Designing a minibinder against a Steinernema lipocalin-family protein

The binder covers a patch of β-strands, with neighboring loops and a short helical turn, on a lipocalin/cytosolic fatty-acid binding domain-containing protein from Steinernema. It has 84 residues and presents two helices to this surface.

Target: MSTLQLLLLAALFSFAASCDVNVTFVAMTAKPVFFQMKSFDGSLSKLYHFEKNQQEQKLRLTGKNCGMHTTEVSTYKDVDGKKGPLVKHSISILEGSGTITYWVVDDLRALMVARVGVMCALDCGGRG

Starting binder: MRRRREGYRIFYDPYENEYGLVLASEIDDEDFEEVEENFEYFREYYGVEFEREGDSIYFRMYSEDRELLEKVARAILFVLRKLL

Modelled complex:
Amino acid sequence: MSTLQLLLLAALFSFAASCDVNVTFVAMTAKPVFFQMKSFDGSLSKLYHFEKNQQEQKLRLTGKNCGMHTTEVSTYKDVDGKKGPLVKHSISILEGSGTITYWVVDDLRALMVARVGVMCALDCGGRG
Amino acid sequence: MRRRREGYRIFYDPYENEYGLVLASEIDDEDFEEVEENFEYFREYYGVEFEREGDSIYFRMYSEDRELLEKVARAILFVLRKLL
């Protein structure tokens, strides 16, 4: 196998393993809630806060081999404007490039309601 | 053409009143270390045990939630197909 063939194979695997996931959270509740996302690279997002219906928060997850690691979403009660007890911890395995939409609903769970261009295993929400 | 045998079963344990998952996949000696490195979160978050027996690696998990076992089994296969 030539050096060029090895480089082409490595490039193909590198390209196929690249991930660029644009995440949108939408408040589908008027209840205040805190939430936080742990990316597949292990980094933790800042603590986001929804206080009214139809608020949106976007973030972008990038990296390689994201399908080898988990992506996590945690929601917390709002206690007097501060992060309170954990409500739900969701774990997904994501791969690919595209968009994901989460709805934060009245029981303060974050549900994955839409995916375009991103494959998902484990907690993938509303089936599609 | 079949390159590697893999599959899983979910069974009910009436004595523990829970379901069990057994998933098996054929594996080379060189691949086992890669599996160990890439499946630690299944052990950490879901209590999945995995070990090698001969030419195969076995994944085992128990839960009262049968749907969870199905999701975990499919996720293991999802990762294995990328790894091996």

Every structure here, and every gain or loss in binding, comes from computation and is untested by experiment. Each round edits the working design, the best so far, which is initially the starting binder.

1. Y46Q replaces binder Tyr46, which rests against target Leu122 from the first helix. The edit is predicted to be deleterious. No reliable pose emerges, perhaps because polar glutamine covers a leucine less well than a ring does.

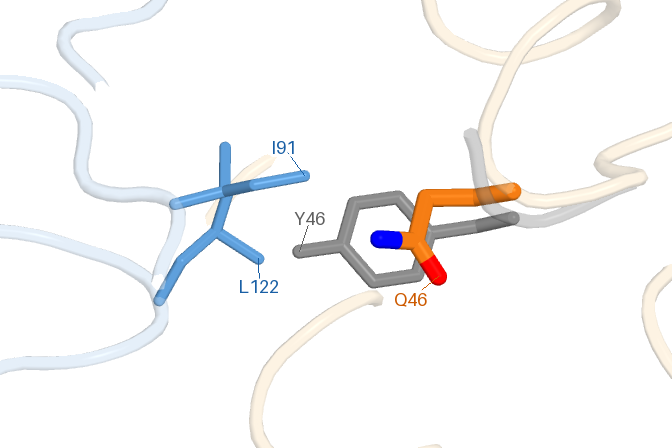
Y46Q on the earlier pose near target Ile91 and Leu122, with the old side chain gray, the new one orange and target residues blue. Throughout, dashed lines are the polar contacts of just the one model drawn; only those that persist from model to model count as bonds in the text.

2. F42M changes binder Phe42, a first-helix contact with target Ile93. Computed binding goes down. The variant cannot be placed with confidence; methionine is nonpolar too, but may lack the rigidity this contact needs.

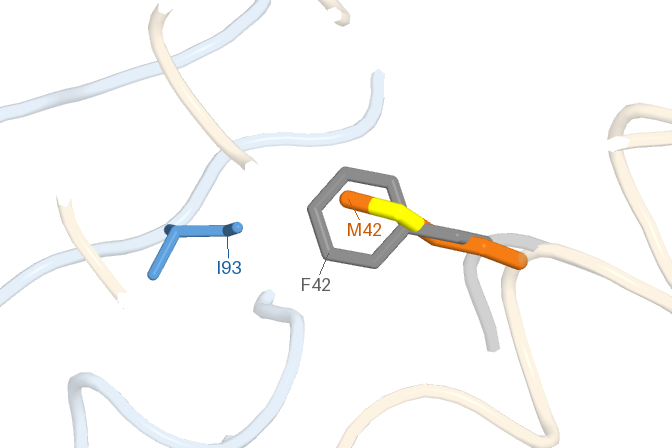
F42M on the earlier pose, beside target Ile93.

3. Y46W and K82Y alter the binder's contact with target Leu122 and its second-helix salt bridge to target Glu95. The pair scores below the working design. Its pose is uncertain. Tyrosine cannot supply lysine's charge, though the bulkier tryptophan could equally be responsible.

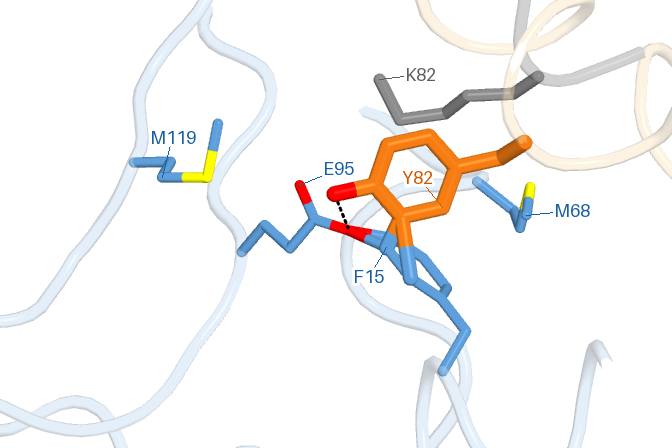
K82Y with target Phe15, Met68, Glu95 and Met119.

4. K82A trims binder Lys82, the partner of target Glu95, to a methyl group. This is predicted to weaken binding. No dependable pose results, suggesting that the lysine's charge or reach helps seat the binder.

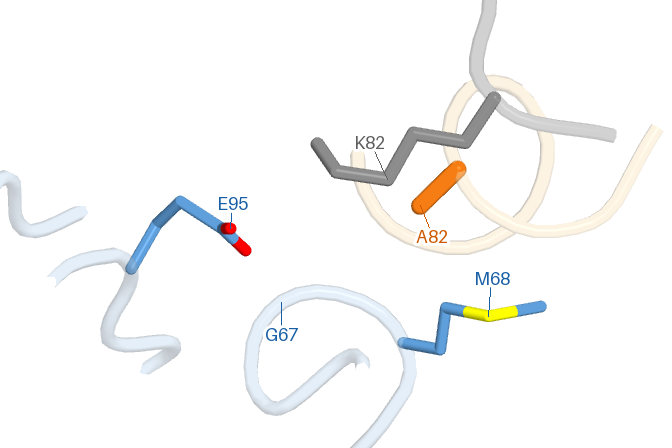
K82A with target Gly67, Met68 and Glu95.

5. L83F enlarges binder Leu83, which touches target Met68 from the end of the second helix. The edit is predicted to destabilize the complex. The ring may be too bulky here, but no trustworthy pose is available to show it.

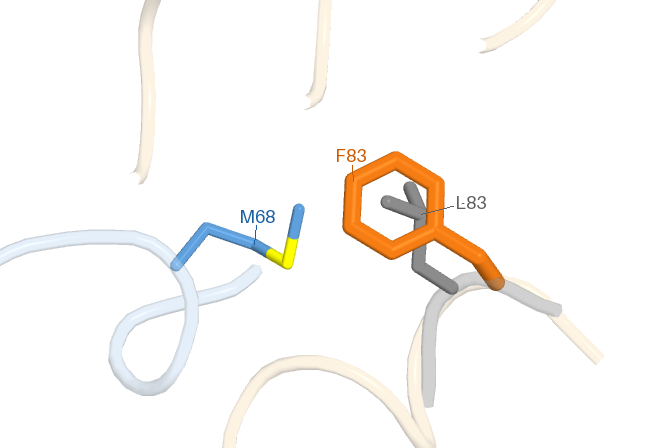
L83F beside target Met68.

6. Y41L replaces binder Tyr41, which lies against target Thr70 and Ile93 from the first helix. The variant scores below the working design. Its placement is unresolved; leucine may be too short to span both residues.

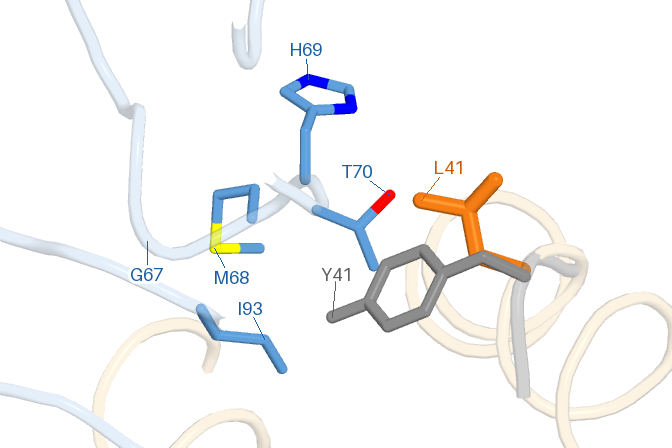
Y41L on the earlier pose, with target Gly67, Met68, His69, Thr70 and Ile93.

7. F42Y adds a hydroxyl to the binder ring on target Ile93, while F78K replaces second-helix Phe78, which contacts target Ile93, Met119 and Ala121. Together they are predicted to be deleterious. No convincing pose is found. A charge on this nonpolar patch is a plausible cause, although the edits are not separated.

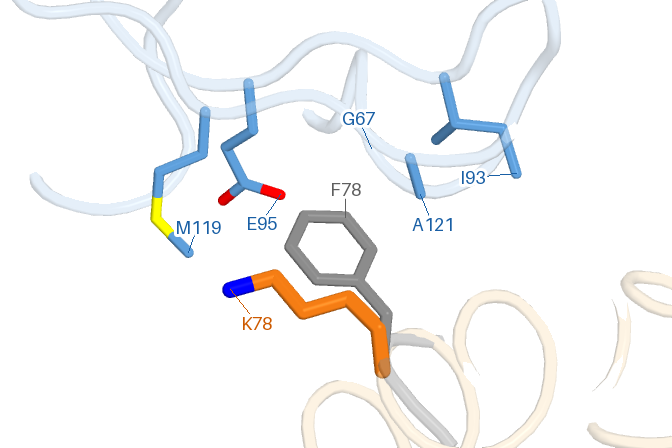
F78K on the earlier pose, with target Gly67, Ile93, Glu95, Met119 and Ala121.

8. Y45N shortens binder Tyr45, which hydrogen-bonds to target Glu72 and leans on target Ile91 from the first helix. Computed binding goes up sharply, and this becomes the working design. Asn45 only grazes target Lys38 and Gly42, but the binder shifts. Its Tyr41 and Phe42 leave target Ile93, and its Tyr41 and Tyr46 now hydrogen-bond to target Thr70. Removing the large ring probably permits a better overall fit.

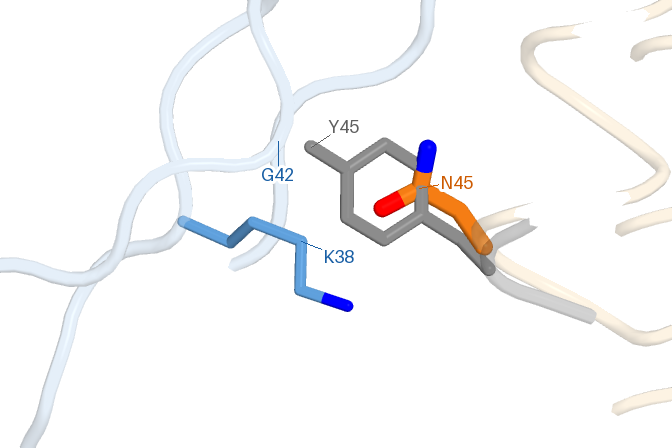
Y45N with the old binder laid onto the new pose, near target Lys38 and Gly42.

9. Y41L and E67A remove binder Tyr41, now touching target His69 and hydrogen-bonded to Thr70, and second-helix Glu67, salt-bridged to target Lys88. The pair is predicted to weaken binding greatly. No credible pose remains. Neither replacement can make those polar contacts, and either loss could matter.

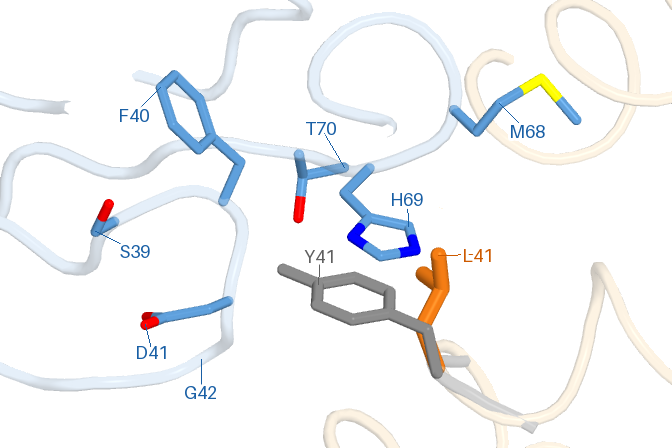
Y41L on the earlier pose, with target Ser39 through Gly42 and Met68 through Thr70.

10. F42Y and K71H come next. Binder Phe42 only brushes target Met68 and Thr70, while second-helix Lys71 contacts target Ile91, bonds to the His89 backbone and pairs with Asp123. The edits are predicted to be beneficial, and both carry forward. Tyr42 hydrogen-bonds to the target's Met68 backbone and rests on Thr70. His71 keeps only the Ile91 contact, and binder Asp65 gains a hydrogen bond to target His89. The new bonds may outweigh the lost ones. Unlike in round 7, Tyr42 enters a shifted pose with Phe78 intact.

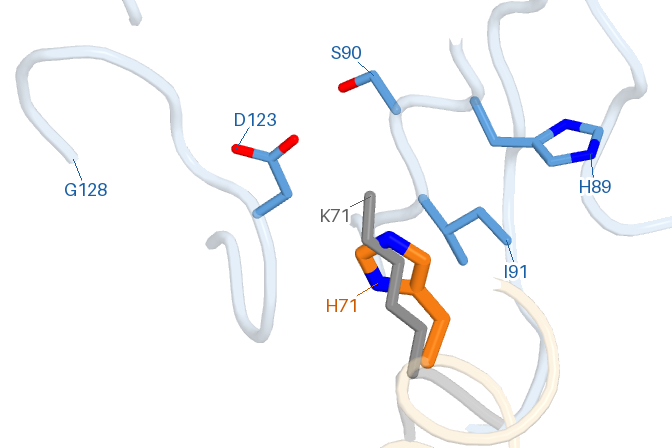
K71H with target His89, Ser90, Ile91, Asp123 and Gly128.

11. Y41F removes the hydroxyl from binder Tyr41, which bonds to target Thr70 and touches His69; H71E replaces the binder histidine on target Ile91. The pair is predicted to strengthen binding and joins the working design. Phe41 nestles among target Phe40, Asp41, His69 and Thr70, while Glu71 retains Ile91 and adds a hydrogen bond to target His89. Broader ring packing, the new bond or both may explain the gain.

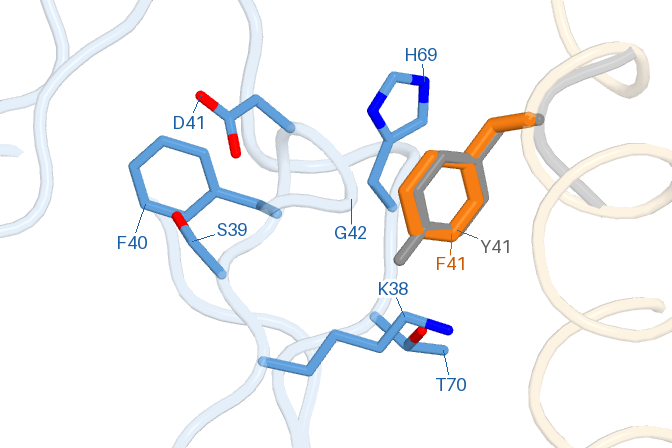
Y41F with target Lys38 through Gly42, His69 and Thr70.

12. F78E puts an acid in place of binder Phe78, which covers target Ile93 and Ala121. Computed binding goes down. Glu78 reaches the same residues, but burying a carboxylate against them is probably costly. Binder Phe41 also loses target Thr70, and binder Asn45 loses a backbone hydrogen bond to target Lys38.

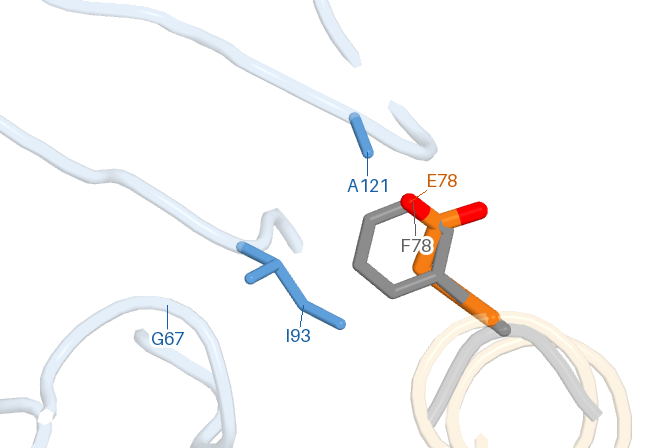
F78E with target Gly67, Ile93 and Ala121.

13. E71W and K82F replace binder Glu71, which contacts target His89 and Ile91, and Lys82, which engages the target's Gly67 backbone, Met68 and Glu95. They are predicted to destabilize the complex severely. The pose moves, with Trp71 against target Ile91, Leu122 and Asp123, and Phe82 touching only Met68. Added bulk apparently cannot repay two lost hydrogen bonds and a salt bridge.

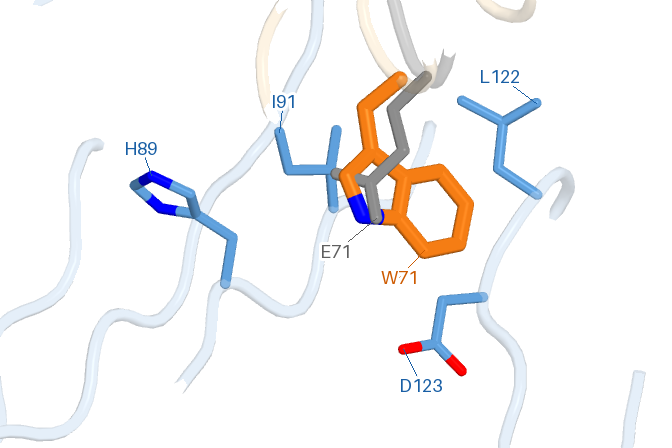
E71W with target His89, Ile91, Leu122 and Asp123.

14. E67H and E71F exchange two binder acids: Glu67 pairs with target Lys88 and touches His89, while Glu71 bonds to His89 and touches Ile91. The variant scores below the working design. His67 makes no lasting contact, Phe71 lies on target Ile91 and Asp123, and binder Leu68 leaves target His89. Losing the polar links to this strand is the likely cost.

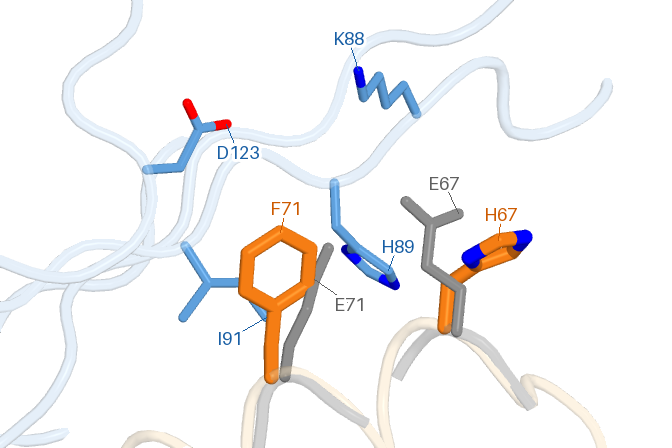
E71F and E67H with target Lys88, His89, Ile91 and Asp123.

15. F41S shrinks the binder ring between target Phe40, Asp41, His69 and Thr70, and E67Q neutralizes the binder's partner for target Lys88. Computed binding goes down steeply. Ser41 offers only a hydrogen bond to target His69. Gln67 still touches target His89, but a hydrogen bond replaces its salt bridge. Lost packing and lost charge may both contribute.

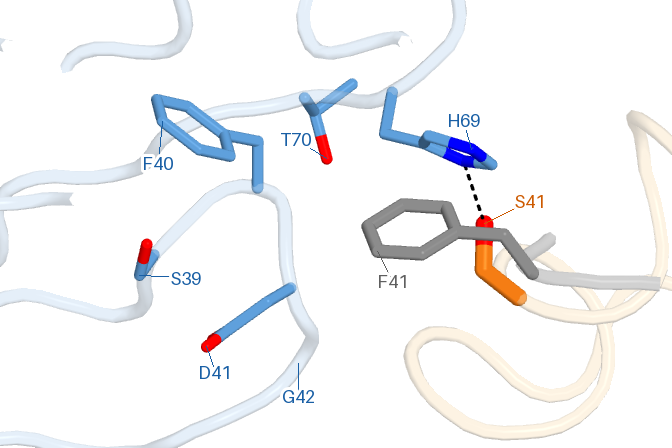
F41S with target Ser39 through Gly42, His69 and Thr70.

16. D31E and F41P change binder Asp31, a first-helix residue with no stable target contact, and Phe41, with its four target neighbors. The pair is predicted to be strongly deleterious. Glu31 also stays clear of the target, Pro41 touches only target His69, and binder Tyr46 loses target Glu72. Proline is the likelier cause, since it removes the ring and can distort a helix.

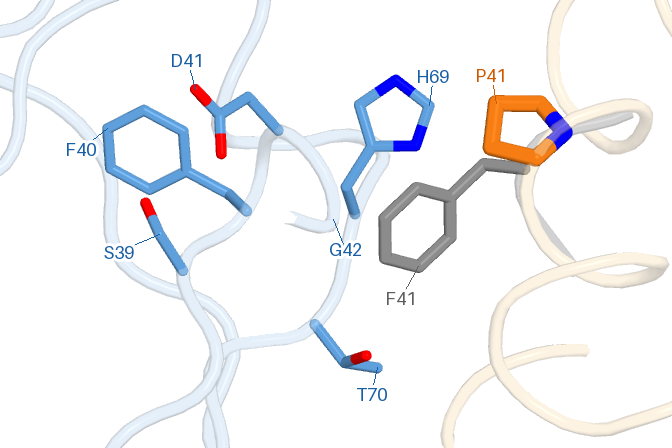
F41P with target Ser39 through Gly42, His69 and Thr70.

17. M1D alters the binder's N-terminal Met1, which has no persistent target contact, and F41P again replaces the ring beside target Phe40 and His69. The variant scores far below the working design. It has no reliable pose. Proline is again suspect, though the contacts do not explain why a pose is found in round 16 and not here.

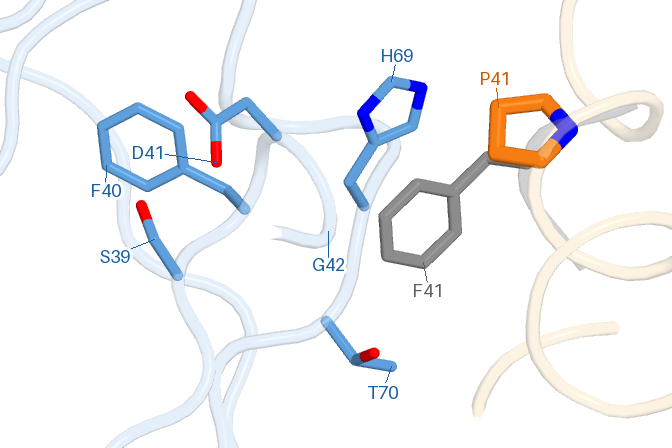
F41P on the earlier pose, with target Ser39 through Gly42, His69 and Thr70.

The best design is that of round 11, which differs from the start by Y41F, F42Y, Y45N and K71E. It scores far above the starting binder, and its interface is predicted with confidence.

Final binder: MRRRREGYRIFYDPYENEYGLVLASEIDDEDFEEVEENFEFYRENYGVEFEREGDSIYFRMYSEDRELLEEVARAILFVLRKLL

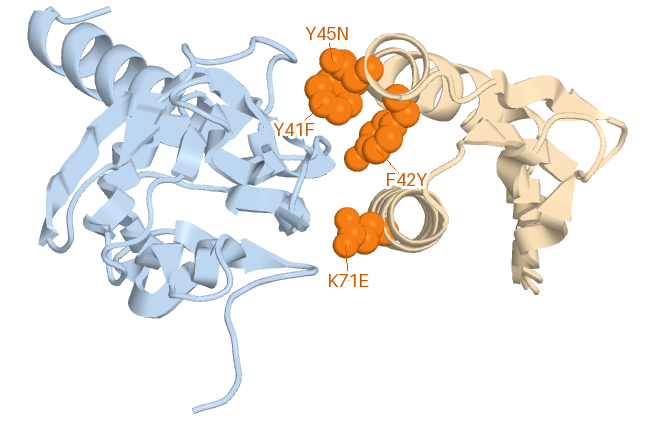
The final complex, with the target pale blue, the binder pale orange and side chains that differ from the start as orange spheres.

On the binder's first helix, the predictions favor phenylalanine at 41, between the target's Phe40 and His69 loops, and tyrosines at 42 and 46, bonding to the target's Met68 backbone and to Thr70 and Glu72, respectively. At 45 they favor the smaller asparagine over tyrosine. On the second helix, they favor glutamates at 67 and 71 for target Lys88 and His89, phenylalanine at 78 over target Ile93 and Ala121, lysine at 82 for target Glu95, and leucine at 83 against target Met68.

They disfavor leucine, serine or proline at binder position 41, a charge at 78, loss of charge at 67 or 82, and large nonpolar rings at 71 or 83. Several of these preferences rest on paired edits, so they are less certain for any one position.